A lone tryptophan, set among arginines in a loop at the end of the chain, is the most distinctive residue of this site. The target is a DUF892 family protein from unclassified Nocardioides, possibly just one domain of it, and the binder is an antibody Fv.

Target sequence: MTTTTEIVLAEELQSLHTSYVRAINSAIDSGDDQSARDLGVAHDREKAALVAAHRGRASSRPRWFRRR

Starting heavy and light chains: VH: QVQLPESGPRLVKPSETLSLTCSVSGESITSGEKYWTWIRQHPGKGLEWIGNINADGITFYSPSLKTRLTISIDTSKNQFYLRLNSATAADTAVYYCARIGLIEDSEGNLHVVMAVWGQGTTVTVSS VL: DIVMTQSPLSLPVTPGEPASISCRSSQSLLDDEGFTYLDWYLQKPGQSPQLLIYLVSKRFSGVPDRFSGSGSGTYFTLKISRVEAEDVGVYYCMQRLELPITFGQGTKVEIK

Co-folded model of the target and the binder:
């Protein structure tokens, strides 16, 4: 049922979540409520971008950006 | 939203190291497909790309600066850094940090662009 | 390195009139997937550069439709259909097909 692409997406979404939870908690701990809210918005935006990339939408990335 | 303030000493003596910090706010430095970038602009002149780094520490450097240049990232502080050794008067410029990352066009397609820039900081290399 | 050459370097304009800036690259900016990596920036006085046009002709979010880009291969044009006072500043073309990323010399647009 779950394809290789869906497994990779799930792993990337989990990594994204972990990064943003850490950043948001740091902002909350320092009393920076505006940064925490901005980070929440950025997290939602990046989730949508990641899902769109896995749906096979056309995209442009220069070759050096894709280099491993 | 995303902001990229640059900071560091505004005056650097010749032969010393020029060091700058870019503090990323409004976005996690470690997530997604993106490169964090340094650009400079000499007085009365155009723009010059210095180099970029991603969250995994992969760097690309301008060939003209490569031998003196280090770009680094500290994911715990949401910051990335510029270090340019052996500064000379030719390094006097306004230094910008910038983000190269994904945006969505009106059709829903994703494109890597350099759309977010810091406000710039002037560094003078002088005795 | 890909050399980017702009013309003119200075462009005095009257508000309400059209303006046109050209940019030439020393080699094609077209990649093997059909994308042409040419962007236009405006640096208003005292500000950092702001993205206007990416991939030759796509307007960045919030950029007025009086700005348009065209071109292919090695020759590109930015047009302003009716210049407004807020459009003054230095315009740069930029290529990001290859590293190092390179900019044109800039075209200073000023009211006259």
């Amino acid at each position: 049922m779950t394809t290789t692409t869906e497994i990779v997406l799930a792993e990337e979404l989990q990594s994204l979540h972990t990064s943003y939870v850490r950043a948001i908690n740091s902002a909350i701990d320092s009393g920076d409520d505006q940064s925490a809210r901005d980070l929440g918005v950025a997290h939602d935006r990046e989730k949508a971008a990641l899902v769109a990339a896995h749906r096979g939408r056309a995209s442009s990335r220069p070759r050096w950006f894709r280099r491993r | 939203q995303v902001q990229l303030p640059e900071s560091g000493p505004r005056l650097v003596k010749p032969s010393e190291t020029l060091s700058l910090t870019c503090s990323v706010s409004g976005e996690s430095i470690t997530s997604g497909e993106k490169y964090w970038t340094w650009i400079r602009q000499h007085p009365g002149k155009g723009l010059e790309w210095i180099g970029n780094i991603n969250a995994d520490g992969i760097t690309f450097y301008s060939p003209s600066l490569k031998t003196r240049l280090t770009i680094s990232i500290d994911t715990s502080k949401n910051q990335f850094y510029l270090r340019l050794n052996s500064a000379t008067a030719a390094d006097t410029a306004v230094y910008y940090c910038a983000r190269i990352g994904l945006i969505e066009d009106s059709e829903g397609n994703l494109h890597v662009v350099m759309a977010v820039w810091g406000q710039g900081t002037t560094v003078t290399v002088s005795s | 390195d890909i050399v980017m050459t702009q013309s003119p370097l200075s462009l005095p304009v009257t508000p309400g009139e059209p303006a046109s800036i050209s940019c030439r690259s020393s080699q094609s900016l077209l990649d093997d997937e059909g994308f042409t990596y040419l962007d236009w920036y405006l640096q208003k006085p005292g500000q950092s550069p702001q993205l206007l046009i990416y991939l030759v002709s796509k307007r960045f979010s919030g950029v007025p439709d009086r700005f348009s880009g065209s071109g292919s291969g090695t020759y590109f044009t930015l047009k302003i259909s009716r210049v407004e006072a807020e459009d003054v500043g230095v315009y740069y073309c930029m290529q990001r097909l290859e590293l190092p990323i390179t900019f044109g010399q800039g075209t200073k647009v000023e009211i006259k």

Nothing here has been assayed: all structures and effects on binding are model predictions. Numbering runs sequentially along each chain, without an antibody numbering scheme. Binder residues are marked heavy or light, and each mutant is built from and compared with the reference, the best design so far.

What do heavy N54Y and E107H do together with light Y37K and R96M?

Result: The mutant ranks higher and becomes the reference. Heavy positions 54 and 107, previously without steady contacts, now reach target R67 and H54 respectively. Light K37 hydrogen-bonds to the target backbone at S60, where the tyrosine used R61. Light M96 keeps a backbone hydrogen bond to target W64 and also rests against it. The pose shifts, and no single substitution can take the credit.

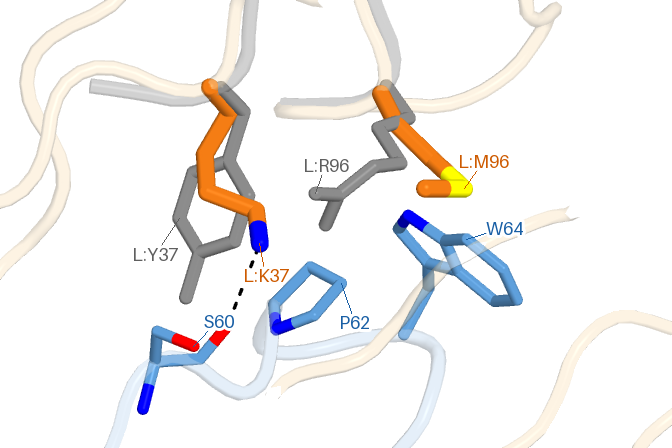
Light Y37K and R96M near target S60, P62 and W64, with old side chains gray, new ones orange and target residues blue. Here and below, any dashes link polar atoms that lie close in one sampled model; the text goes by what most predictions agree on, which may be fewer bonds.

How does light F35N, in CDR-L1, fare?

Result: It is predicted to be severely damaging, and no reliable pose emerges. The phenylalanine lies against target A49, A53, A58, S59 and S60. A smaller, polar asparagine probably cannot cover this alanine-rich patch.

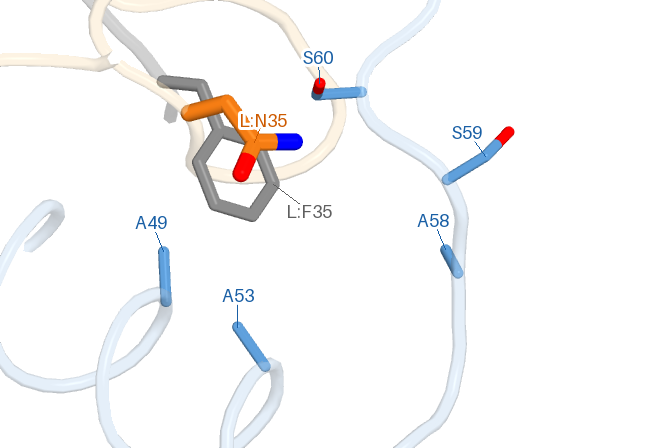
Light F35N beside target A49, A53, A58, S59 and S60.

What follows from heavy E33V, D56N, I100T and L102I?

Result: The mutant ranks far lower and cannot be placed with confidence. In the reference, heavy E33 and D56 form salt bridges with target R61 and R67, heavy I100 touches target W64 and F65, and heavy L102 touches F65. Lost charge and altered nonpolar packing could both contribute.

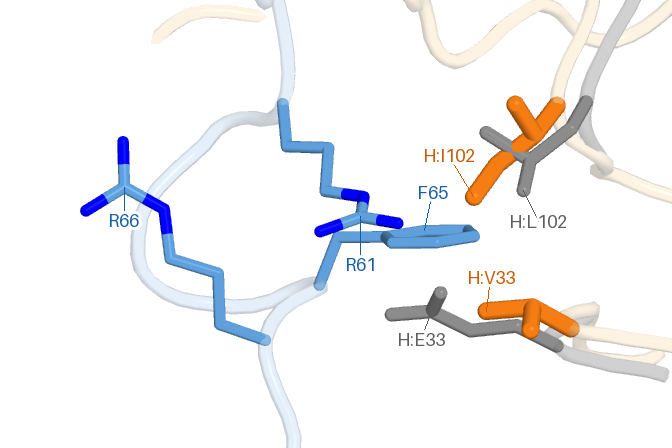
Heavy E33V and L102I with target R61, F65 and R66.

What about heavy L102I paired with light L55M?

Result: The pair is computed to be highly unfavorable, leaving the pose uncertain. The leucines meet target F65 and S60 respectively. Both replacements remain hydrophobic, so shape may matter, but neither is tested alone.

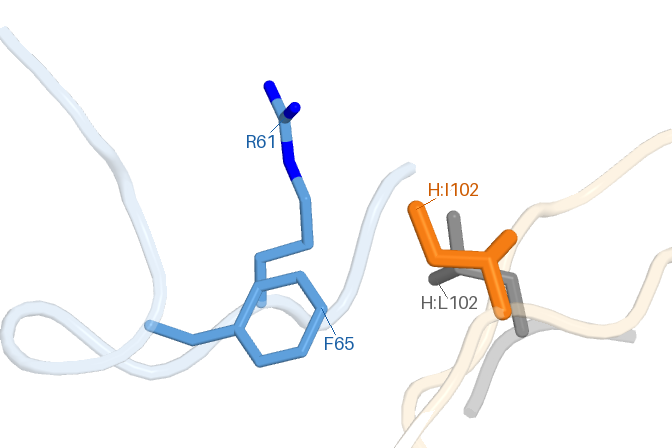
Heavy L102I near target R61 and F65.

What is the effect of heavy N109G in CDR-H3?

Result: It is predicted to destabilize the complex greatly, with no dependable pose. The asparagine hydrogen-bonds to the target backbone at A53, R57 and A58, where helix gives way to loop. Glycine has no amide side chain and is more flexible, which probably loosens this hold.

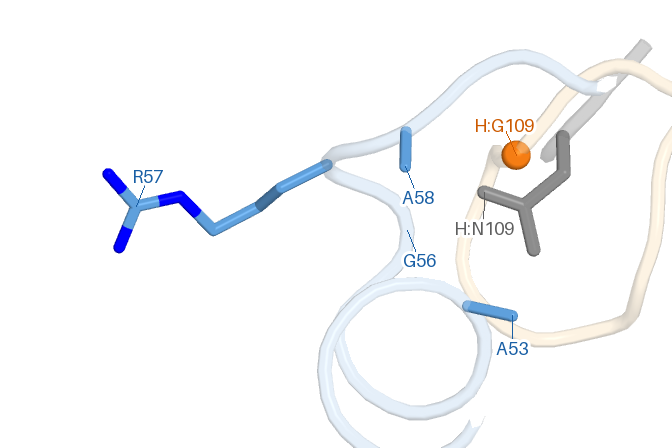
Heavy N109G with target A53, G56, R57 and A58.

How do light E33Q and F35Y perform together?

Result: This mutant ranks much lower, and its placement is unresolved. Light E33 only grazes the target, whereas light F35 covers the alanine-rich patch. An added hydroxyl may suit that surface poorly, though the lost charge could also matter.

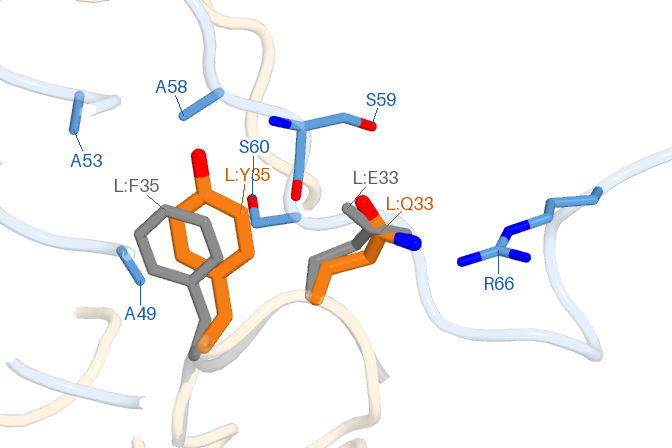
Light F35Y and E33Q with target A49, A53, A58, S59, S60 and R66.

What happens with heavy I58D in CDR-H2?

Result: The mutant is predicted to bind more tightly and becomes the reference. The isoleucine only brushes target R67, while the aspartate forms a salt bridge with target R66. Heavy Y54 and D56 lose their contacts with R67, but heavy E33 gains target R68 and heavy Y35 bonds to the R66 backbone. Negative charge seems to suit this arginine-rich tail.

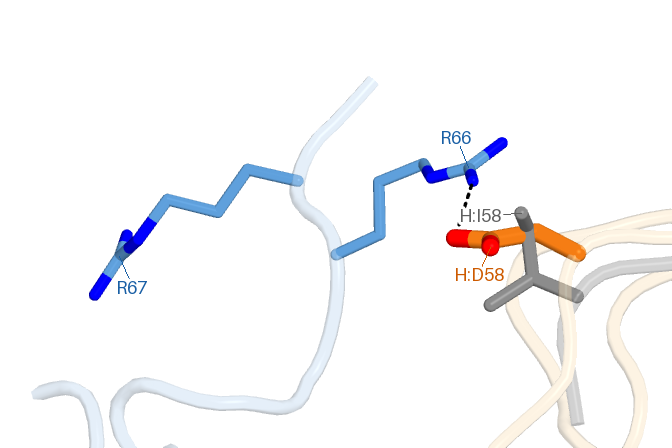
Heavy I58D beside target R66 and R67.

What comes of heavy E33Q, D58E and F60I with light L99R?

Result: The combination is computed to be strongly unfavorable. Heavy Q33 keeps only a hydrogen bond in place of the salt bridge to target R61, while heavy E58 still pairs with target R66. Heavy I60 loses a faint contact with target W64, which light R99 still touches. Light L30, D31 and D32 lose their contacts with target R45. A more positive binder plausibly suits this basic loop less well.

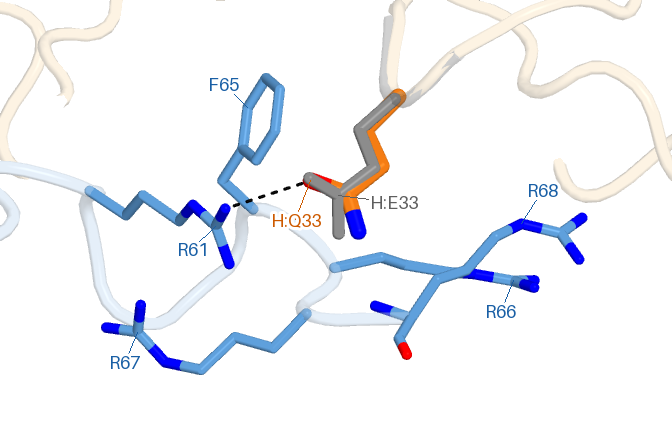
Heavy E33Q with target R61, F65, R66, R67 and R68.

Where do heavy E33R and H107S with light M96I and L99G lead?

Result: They are predicted to be very damaging, and no credible pose is found. Heavy R33 reverses a charge facing target R61, so repulsion is plausible. The other substitutions alter contacts with target H54 and W64, so the cause cannot be isolated.

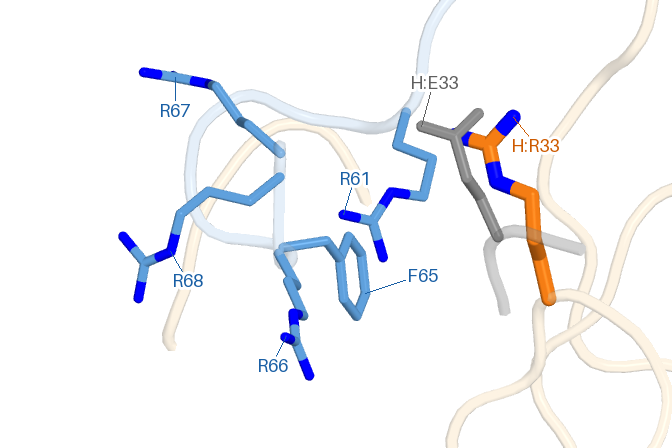
Heavy E33R with target R61, F65, R66, R67 and R68.

What do heavy Y35F and L110Y do alongside light L97V and I101V?

Result: The mutant is predicted to bind more weakly. Heavy F35 still lies against target W64 and F65 but lacks the tyrosine's hydrogen bonds to the W64 and R66 backbone, suggesting a role for the hydroxyl. Heavy Y110 gains a backbone hydrogen bond with target S60, and the light valines touch little or nothing. Elsewhere, heavy E33 loses target R68 and heavy D56 loses its salt bridge to R66.

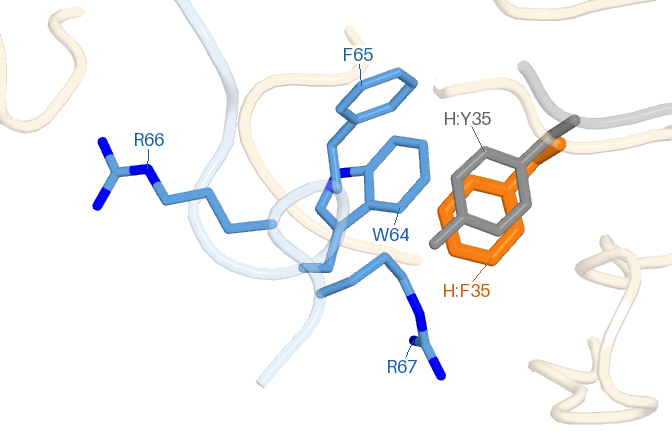
Heavy Y35F with target W64, F65, R66 and R67.

How does light E98L in CDR-L3 compare?

Result: It is predicted to be tolerated, ranking about level, and is not carried forward. Both side chains merely skim target W64, which may explain the indifference.

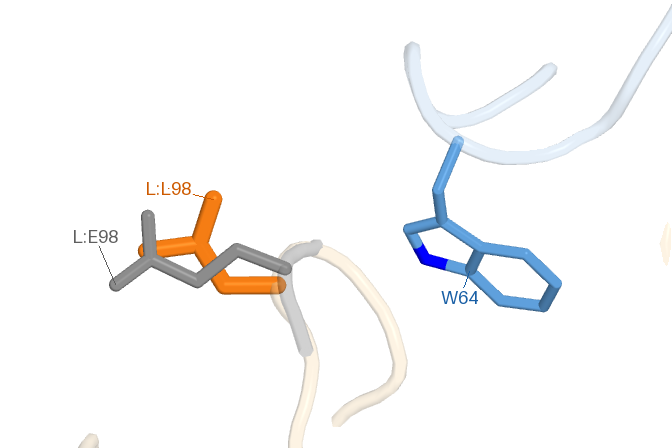
Light E98L near target W64.

What about light L99P with I101L, in the same loop?

Result: The pair is predicted to be advantageous, and this mutant becomes the reference. Light P99 keeps the contact with target W64, and light L101 settles against a residue that the isoleucine only grazed. Heavy F60 also closes in on W64, and heavy L110 gains a backbone hydrogen bond to target S60. Together the substitutions appear to make a snugger nonpolar pocket for the tryptophan.

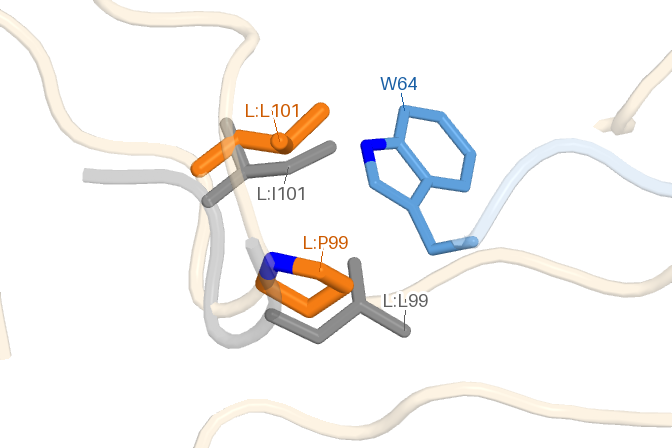
Light L99P and I101L beside target W64.

What happens with light F35W and L101Y?

Result: The mutant ranks far lower, without a trustworthy pose. Light F35 covers the alanine-rich patch and light L101 adjoins target W64. Both replacements are bulkier, so either could crowd its site.

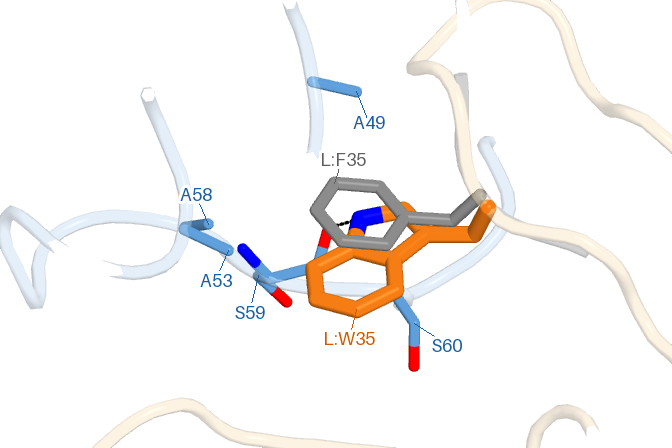
Light F35W with target A49, A53, A58, S59 and S60.

What does light L97Q do?

Result: It is computed to be roughly neutral, and the reference stays. The leucine's backbone hydrogen bond to target W64 gives way to glancing contacts with P62 and W64. Light K37 gains contact with target P62, while light D32 loses a hydrogen bond to target R45. These changes may offset one another.

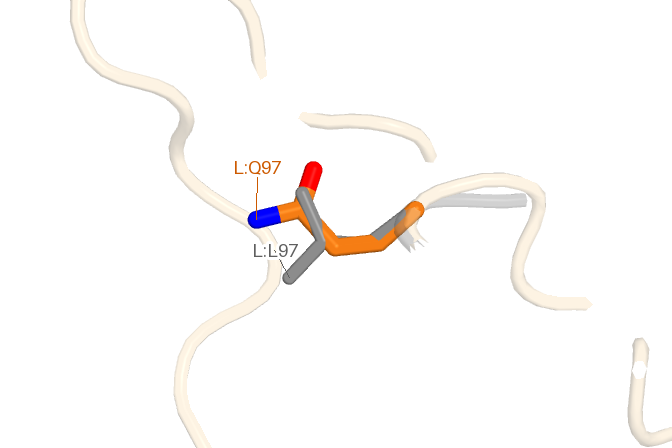
Light L97Q, with no target residue close enough to be drawn.

How does light L30D in CDR-L1 fare?

Result: It is predicted to destabilize the complex markedly. The leucine rests against target A42, R45 and E46 on a helix. The aspartate forms a salt bridge with R45 but loses the other two, and may be repelled by E46. The pose shifts, and heavy H107 and N109 lose hydrogen bonds to the backbone of target H54 and R57. A new salt bridge is no guarantee of improvement.

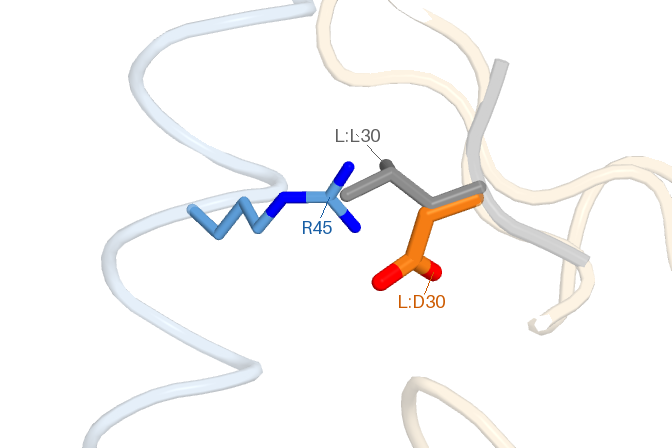
Light L30D beside target R45.

What follows from restoring starting residues with heavy Y54N and light P99L?

Result: The mutant ranks lower. Heavy N54 loses the tyrosine's contact with target R66, while light L99 still touches target W64. Heavy E33 and Y35 also lose contacts along the tail. The aromatic ring may help position the arginines, but the two reversions are not separated.

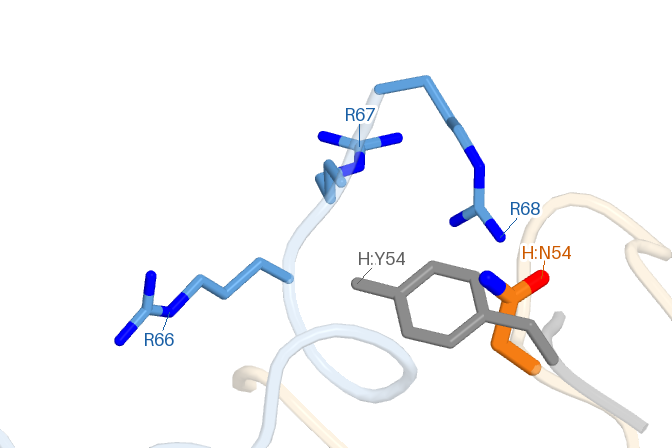
Heavy Y54N with target R66, R67 and R68.

The best design overall carries heavy N54Y, I58D and E107H with light Y37K, R96M, L99P and I101L. It ranks far higher than the start, and its predicted interface is moderately confident.

Final design: VH: QVQLPESGPRLVKPSETLSLTCSVSGESITSGEKYWTWIRQHPGKGLEWIGNIYADGDTFYSPSLKTRLTISIDTSKNQFYLRLNSATAADTAVYYCARIGLIEDSHGNLHVVMAVWGQGTTVTVSS VL: DIVMTQSPLSLPVTPGEPASISCRSSQSLLDDEGFTKLDWYLQKPGQSPQLLIYLVSKRFSGVPDRFSGSGSGTYFTLKISRVEAEDVGVYYCMQMLEPPLTFGQGTKVEIK

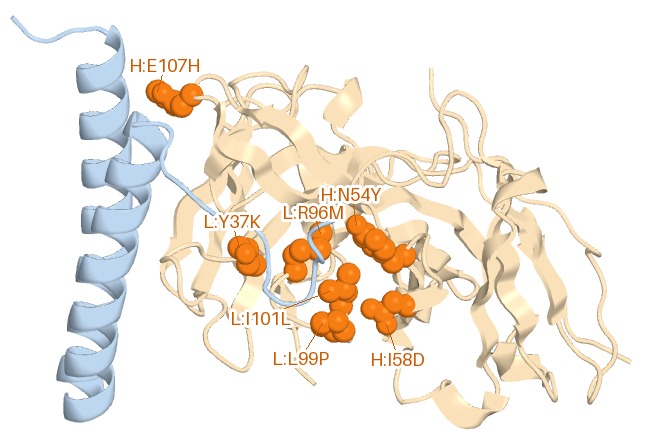
The whole final complex, with the target pale blue, the binder pale orange and side chains that differ from the start as orange spheres.

For this target, the predictions favor a close-fitting nonpolar pocket around W64 and F65, lined by heavy Y35, F60, I100 and L102 and light M96, P99 and L101. They favor acids at heavy 33, 56 and 58 facing target R61 and R66, with tyrosines at heavy 35 and 54 alongside. Where the target helix meets the loop, they favor phenylalanine at light 35 on the alanine-rich patch and asparagine at heavy 109 for backbone hydrogen bonds, accompanied by heavy H107 and light K37. Light 30 is best left as leucine, while light 97 and 98 each tolerate a change.

The clearest things to avoid, each tested alone, are asparagine at light 35, glycine at heavy 109 and aspartate at light 30. Combined substitutions also argue, less directly, against removing the acid at heavy 33, enlarging light F35 or reshaping heavy L102.